The target is a TetR family transcriptional regulator from Pseudonocardia. The site is a mostly helical surface where nonpolar and aromatic side chains lie among charged ones.

Target sequence: MALFQEVDYHQMTMEGVAARARVGKSTVYRWWSTKASLVIDAVDVALTAMRQGPIEVTGDSATVVRELVRRIVEAVASPAGRMIAAVSGDLRNDLAGQRQLAAMLGPHRAAGSSIVYALISRGDLPHDLDADLMLDLIAGTVLSRILLGRHPTPALVDQLTDLVLEGRLPRLSS

The starting design is a minibinder of 65 residues with two helices: MTKEELEQFREEQLDYLGEVLRNAVKRAENGGEEDEKEGQRSFAKAVYDYFEEKMENYEELLASL

Computed backbone of the complex, before any changes:
């Protein structure tokens, strides 16, 4: 939390970035109507750049799951994840912004859930594992710790990996 | 480092950000649809990079995973 509070996000304005770029405000507003929408696109660029290659779903399932968990933890703990947290207050009463955020995260989440579905297909994870809720639980745990001034550790990655492998995560409900 | 030196460093970082942002707009203005998209993406990336540089311990945190 202290690290996050030292970032100038809340002081940034659309007018300020346009002025710093020495361009008219209309140029920036043509691309983004709000600061939140600019930041959502900035995060999308960052998350795309962090994507390494596909996780090969071959061999040991514990290794595959650990790598998936590690990548989720890395993304949420990165400046991208922290910028989403910072913008969230701006989105509380902004349905369009919320939809933009969900649409941006969709492909990134789909890349993660495809690994889970492949492991289910192999019989290595329960056939009714709720992949969306699994991703939410992992990301939410990391975010909660960051907001309370804690950083993730290799031990947390291991603990979350164990929860997945031991079949202790929620299943799809009817 | 003094308060004056810290403020000068901050202004230099903001001046650099401004230069990168301006170049992104020039790229968009000097081309077609693809250059428009590249300019927009570059502008967003420059904003992200600025915030990334301000987040202390980010690289140390990632190395600990």
């Amino acid at each position: 939390m202290a690290l996050f509070q030292e970032v100038d996000y809340h002081q940034m304005t659309m007018e300020g970035v346009a002025a710093r770029a020495r361009v008219g405000k209309s140029t920036v507003y043509r691309w983004w109507s709000t600061k939140a929408s600019l930041v959502i696109d900035a995060v999308d660029v960052a998350l795309t750049a962090m994507r390494q290659g596909p996780i090969e779903v071959t061999g040991d399932s514990a290794t595959v799951v650990r790598e998936l968990v590690r990548r989720i933890v890395e993304a949420v703990a990165s400046p991208a994840g922290r910028m989403i947290a910072a913008v969230s207050g701006d989105l509380r009463n902004d349905l369009a912004g919320q939809r933009q955020l969900a649409a941006m995260l969709g492909p990134h989440r789909a890349a993660g859930s495809s690994i889970v579905y492949a492991l289910i297909s192999r019989g290595d994870l329960p056939h009714d594992l709720d992949a969306d809720l699994m991703l939410d639980l992992i990301a939410g745990t990391v975010l909660s710790r960051i907001l309370l001034g804690r950083h993730p550790t290799p031990a947390l990655v291991d603990q979350l990996t164990d929860l997945v492998l031991e079949g202790r995560l929620p299943r799809l409900s009817s | 480092m003094t308060k004056e030196e810290l403020e000068q460093f901050r202004e230099e970082q903001l001046d650099y950000l401004g230069e990168v942002l301006r170049n992104a707009v020039k790229r968009a203005e000097n081309g077609g649809e693809e250059d428009e998209k590249e300019g927009q993406r570059s502008f967003a990336k420059a904003v992200y990079d600025y915030f990334e540089e301000k987040m202390e311990n980010y690289e140390e945190l990632l190395a600990s995973l």

All structures and binding effects here are computed, and only experiments could confirm them. Each variant is made from, and compared with, the best design so far, called the current lead. Substitutions are always in the binder.

## Variant 1

Q: Glu29 in helix 1 grazes target Thr27. Tyr48 in helix 2 lies against target Ala42, Ala46, Pro79, Ala80 and Met83, and hydrogen bonds to the Ala80 backbone. What does Glu29Met/Tyr48Phe do?

A: It is predicted to bind far worse, and cannot be placed reliably on the target. Phenylalanine lacks the hydroxyl for that hydrogen bond, a plausible cost, though Met29 may contribute.

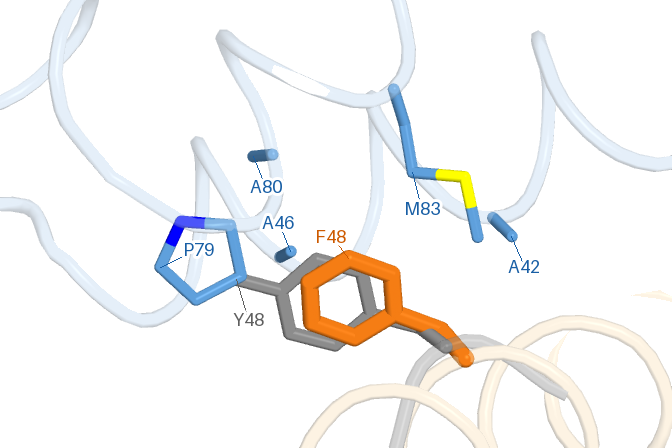
Tyr48Phe beside target Ala42, Pro79, Ala80 and Met83, with the old side chain gray, the new one orange and target residues blue. Dashes in these pictures mark polar contacts in a single prediction; some don't hold up in repeat predictions, and the text doesn't count them.

## Variant 2

Q: Gln40 in helix 2 rests on target Trp31 and Trp32. How does Gln40Leu/Tyr48Ile, which also replaces the tyrosine, fare?

A: It comes out behind in the prediction, with its placement uncertain. Isoleucine probably cannot span the tyrosine's pocket, but the two substitutions cannot be judged separately.

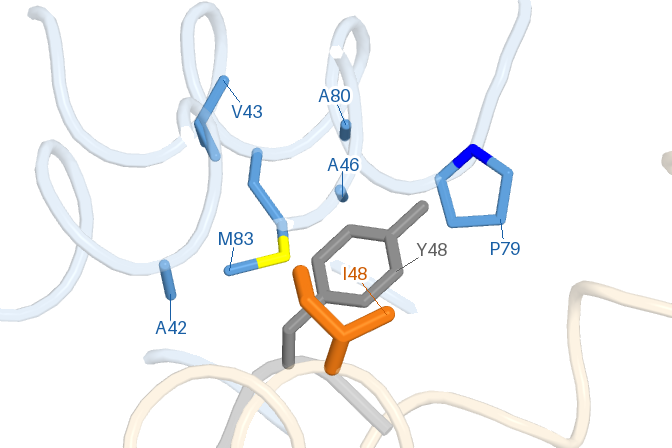
Tyr48Ile among target Ala42, Ala46, Pro79 and Met83.

## Variant 3

Q: Leu14 in helix 1 touches target Arg20, while Glu36 in helix 2 forms a salt bridge with target Arg30 and a hydrogen bond with Trp31. What follows from Leu14Ala/Glu36Asp?

A: The pair is computed to be unfavorable, and no dependable binding geometry emerges. Both side chains are shortened and may fall short of their partners.

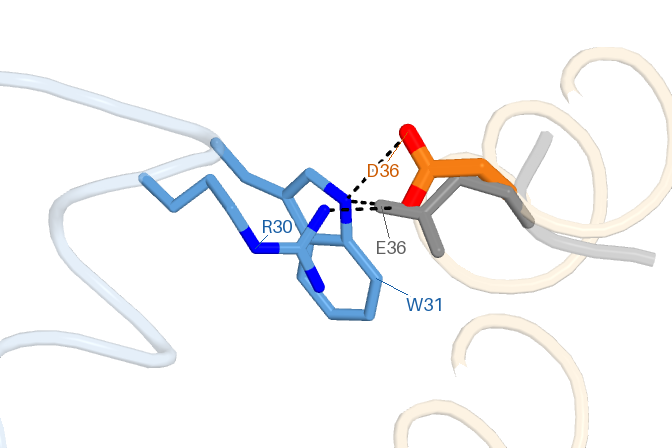
Glu36Asp with target Arg30 and Trp31.

## Variant 4

Q: In helix 2, Gly39 just reaches target Trp31, and Phe43 sits among target Val17, Val28, Trp31 and Trp32. What about Gly39Leu/Phe43Leu?

A: This is predicted to be strongly deleterious. No trustworthy arrangement is found, but Leu43 may underfill the nonpolar patch, and Leu39 may crowd it.

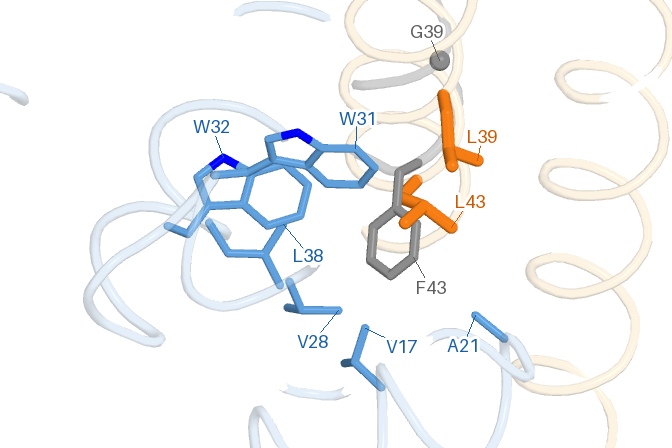
Gly39Leu/Phe43Leu near target Val17, Val28, Trp31 and Trp32.

## Variant 5

Q: Neither Tyr50 nor Glu56, both in helix 2, keeps a lasting contact with the target. Does Tyr50Trp/Glu56Asp matter?

A: The variant is predicted to bind worse, and its position on the target becomes unclear. The contacts do not explain why.

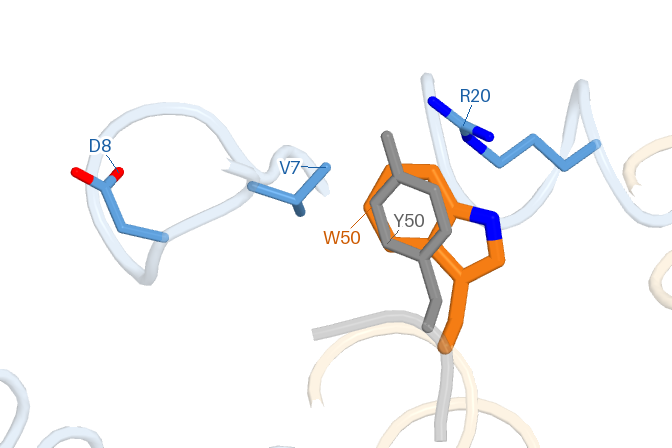
Tyr50Trp with target Val7, Asp8 and Arg20.

## Variant 6

Q: In helix 1, Asp15 forms a salt bridge with target Arg20, and Ala24 brushes target Trp31. How does Asp15Ala/Ala24Arg compare?

A: It comes out behind in the prediction, without a settled binding mode. Losing the charge pair could be responsible, as could a bulky arginine beside the tryptophan.

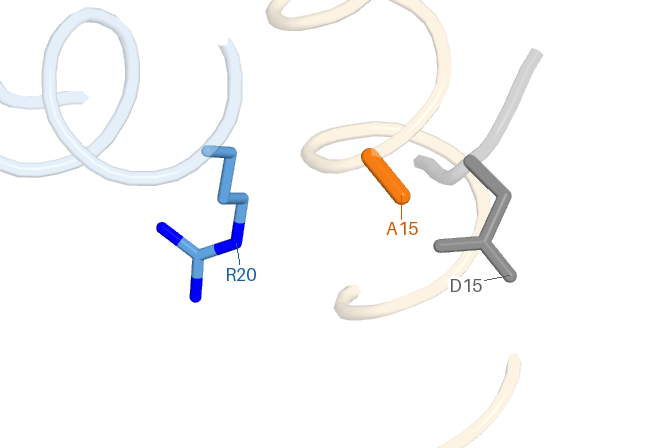
Asp15Ala opposite target Arg20.

## Variant 7

Q: Glu36 engages target Arg30 and Trp31, and Glu52, further along helix 2, leans on target Pro79. What does Glu36Gly/Glu52Ala do?

A: It is predicted to bind far better and becomes the current lead. Gly36 makes no lasting contact, while Ala52 still meets Pro79. The binder shifts, bringing Leu14, Leu17 and Leu21 against target Met12, Val17 and Val28 respectively, as Phe43 and Ala44 give up some contacts. Removing a charge beside the nonpolar proline may allow better seating, although neither substitution is tested alone.

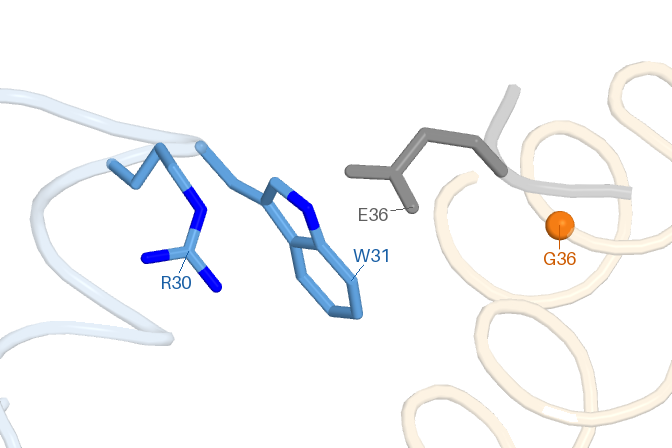
Glu36Gly with target Arg30 and Trp31.

## Variant 8

Q: In the new lead, Gly36 stands clear of the target, and Tyr58 in helix 2 touches target Leu3 and Phe4. What is the effect of Gly36Glu/Tyr58Lys?

A: It is predicted to be neutral, so the lead stays. Glu36 regains its hydrogen bond to target Trp31 and binder Arg10 pairs with target Asp8, but Lys58 loses the tyrosine's contacts. Gains and losses may cancel.

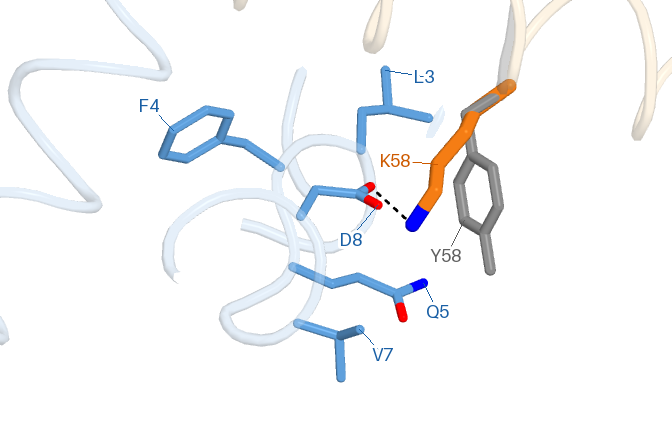
Tyr58Lys near target Leu3 and Phe4.

## Variant 9

Q: In helix 1, Arg10 lies against target Gln11 and Ala28 against target Trp31. How does Arg10Val/Ala28Val fare?

A: It is computed to be highly unfavorable. Val10 meets target Leu3 and Val28 stays on Trp31, but the binder moves, and its Glu11 and Asp15 lose their salt bridges to target Arg20. That loss is a likely cost, whichever valine causes it.

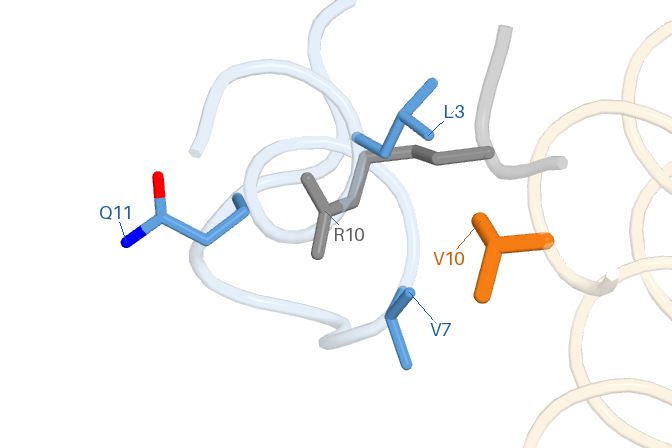
Arg10Val with target Leu3, Val7 and Gln11.

## Variant 10

Q: Tyr48 still occupies its pocket, and Met55 in helix 2 contacts target Phe4, Pro79 and Arg82. What happens with Tyr48Asn/Met55Leu?

A: The variant is predicted to bind worse. Asn48 reaches only target Ala46 and Met83 and lacks the backbone hydrogen bond, while Leu55 trades target Phe4 for Met1 and Gln5. New contacts elsewhere apparently cannot make up for a partly empty pocket.

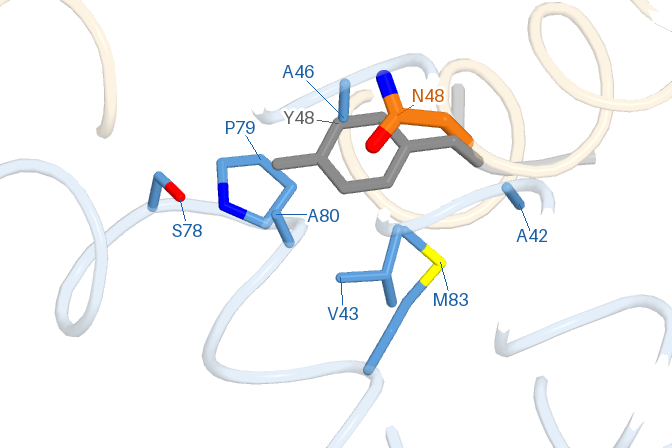
Tyr48Asn among target Ala46, Pro79, Ala80 and Met83.

## Variant 11

Q: Glu11 in helix 1 holds target Arg20 through a salt bridge and a backbone hydrogen bond. What if it changes along with the pocket tyrosine, in Glu11Trp/Tyr48Ile?

A: This comes out far behind in the prediction, with no reliable placement. Both helices lose a side chain that makes a polar link, which may weaken both sides of the interface.

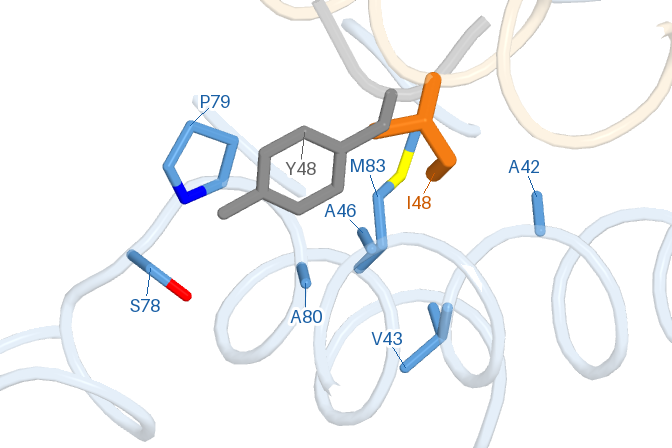
Tyr48Ile with target Ala42, Pro79, Ala80 and Met83.

## Variant 12

Q: Phe51 in helix 2 nestles among target Asp8, Tyr9, Met12 and Met83, while Glu11 pairs with target Arg20. What does Glu11Leu/Phe51Tyr do?

A: The pair is predicted to be severely deleterious. Leu11 hardly reaches Arg20, Tyr51 keeps only Met12, and the binder shifts, losing helix 1 contacts with target Met12 and Val17. Both the missing charge and a hydroxyl in a largely nonpolar pocket could contribute.

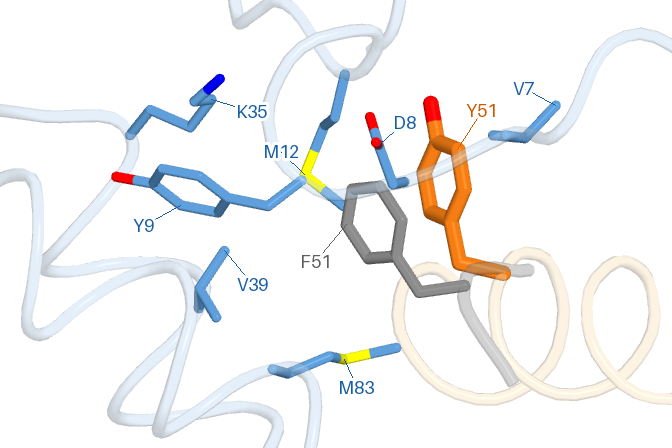
Phe51Tyr among target Asp8, Tyr9, Met12 and Met83.

## Variant 13

Q: In helix 2, Val47 touches target Leu38 and Ala42, and Ala52 touches target Pro79. How does the bulkier Val47Phe/Ala52Leu compare?

A: It is predicted to bind much worse. Phe47 adds target Met12, Val39 and Met83, and Leu52 stays on Pro79. However, binder Leu14, Leu17 and Tyr48 lose target Met12, Val17 and Ala42 respectively, suggesting that the added bulk displaces neighboring contacts.

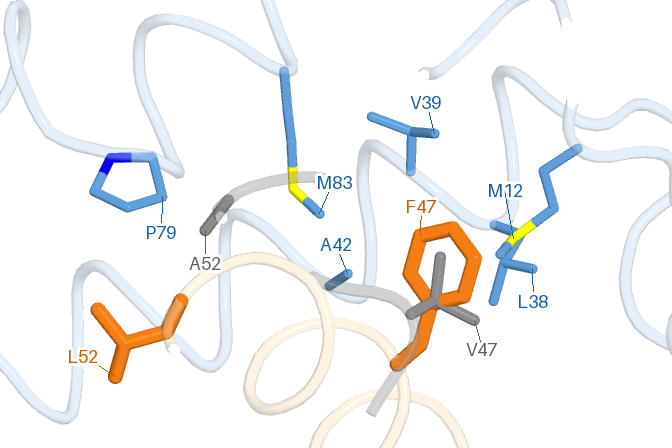
Val47Phe/Ala52Leu with target Met12, Leu38, Ala42 and Pro79.

## Variant 14

Q: Gly36 has no regular partner, and Lys54 in helix 2 lies against target Asp8. What follows from Gly36Glu/Lys54Gln?

A: It comes out ahead in the prediction and becomes the current lead. Glu36 again rests on target Trp31 and hydrogen bonds to it, while Gln54 only skims Asp8. Variant 8 restores the same glutamate without a net gain, so the difference presumably lies in having Gln54 or keeping Tyr58.

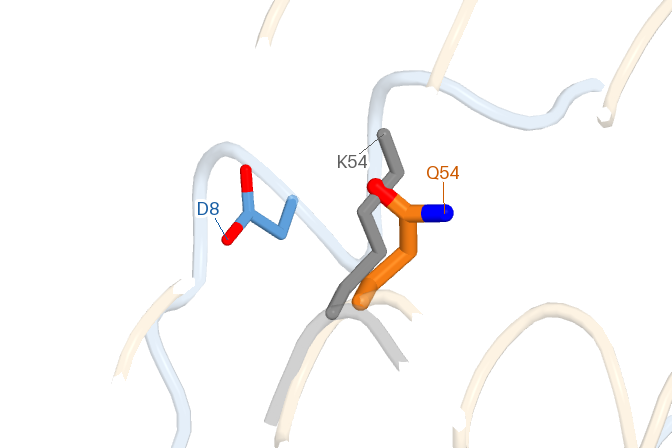
Lys54Gln beside target Asp8.

## Variant 15

Q: In this lead, Glu11 still pairs with target Arg20, and Val47 meets target Leu38 and Ala42. What about shortening both, with Glu11Asp/Val47Ala?

A: The change is computed to be unfavorable. Asp11 keeps the salt bridge and adds a backbone hydrogen bond, whereas Ala47 loses Ala42. Reduced packing at position 47 seems the likelier cause, though it is not isolated.

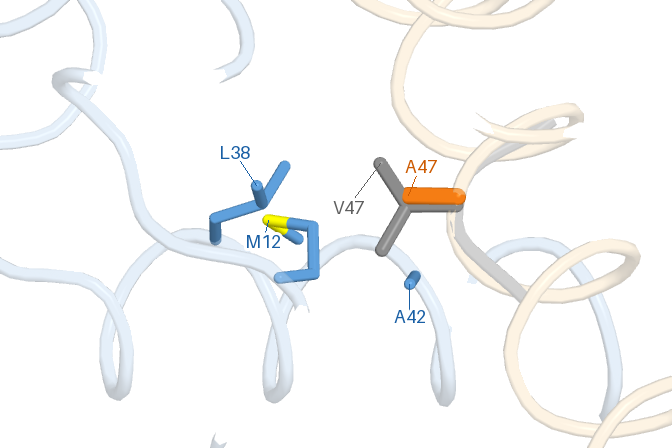
Val47Ala with target Met12, Leu38 and Ala42.

## Variant 16

Q: Gln40 sits on target Trp31 and Trp32, and Tyr48 hydrogen bonds to the backbone of target Ala80. How does Gln40Asp/Tyr48Phe fare?

A: It is predicted to bind far worse, and its binding geometry is unresolved. The echo of variant 1 suggests that the hydroxyl matters, though a short, charged aspartate may also suit the tryptophans poorly.

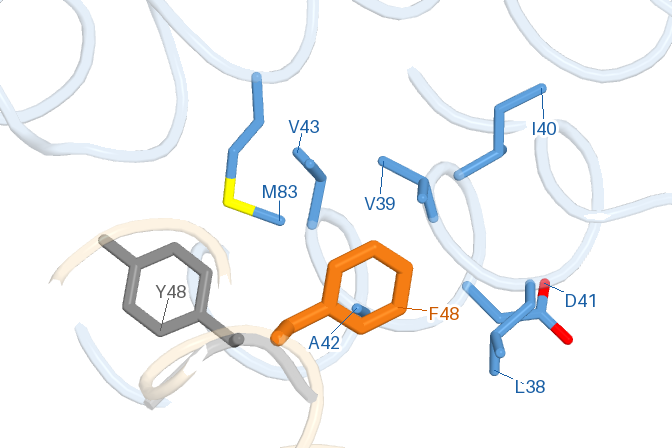
Tyr48Phe, laid onto the earlier design's pose, near target Leu38, Ala42 and Met83.

## Variant 17

Q: Met55 touches target Phe4, Pro79 and Arg82, and Glu59, a turn further along helix 2, forms a salt bridge with that arginine. What does Met55Val/Glu59Tyr do?

A: It is predicted to be strongly deleterious. Val55 keeps only Arg82, and Tyr59 replaces the salt bridge with hydrogen bonds and packing to target Arg82 and His151. Binder Phe43 and Ala44 gain contacts as helix 1 loses some. These gains probably cannot replace methionine's reach and the charge pair.

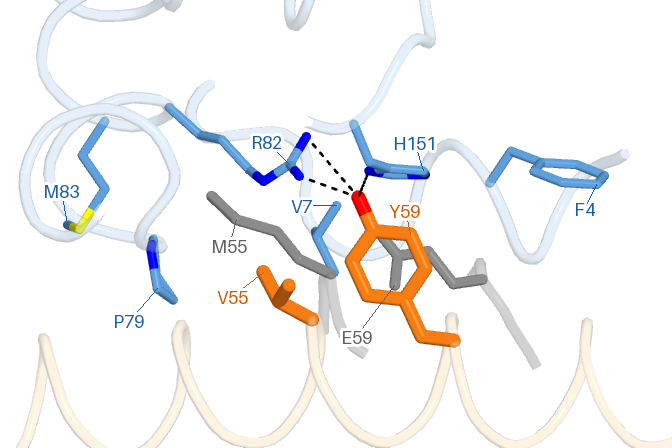
Met55Val/Glu59Tyr with target Phe4, Pro79, Arg82 and His151.

## The resulting design

The best design overall is variant 14: MTKEELEQFREEQLDYLGEVLRNAVKRAENGGEEDEKEGQRSFAKAVYDYFAEQMENYEELLASL

It is predicted to bind far better than the start. Because position 36 returns to glutamate, its only net substitutions are Glu52Ala/Lys54Gln.

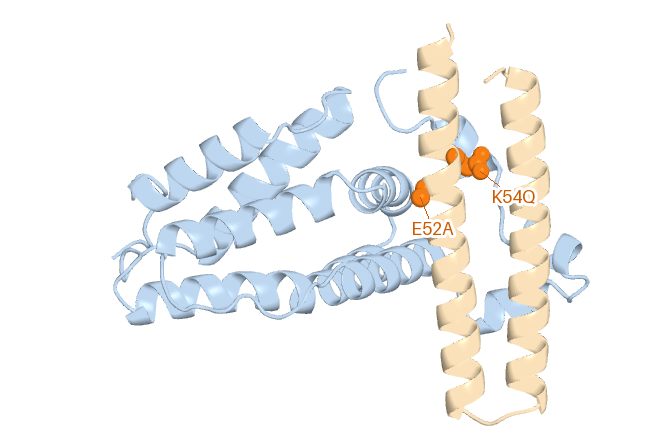
The whole final complex, with the target pale blue, the binder pale orange and the side chains that differ from the start as orange spheres.

## What this target wants

The predictions favor a closely fitted nonpolar core on binder helix 2. Phe43 lies by target Val17 and Trp32, medium-sized Val47 by target Leu38 and Ala42, Phe51 between target Met12 and Met83, and small Ala52 and flexible Met55 by target Pro79. Tyr48 supplies both a ring for packing and a hydroxyl for the target's Ala80 backbone. Helix 1 extends this surface with Leu14, Leu17, Leu21 and Val25.

Around that core, they favor acidic side chains at binder positions 11 and 15 facing target Arg20 and at 59 facing target Arg82, with Arg10 opposite target Asp8, and Glu36 and Gln40 on target Trp31.

Since substitutions come in pairs, preferences at single positions remain inferences. With that caution, the predictions argue against replacing Tyr48 or the core phenylalanines, enlarging or shrinking Val47, shortening Met55, and removing the acids that face target Arg20 and Arg82.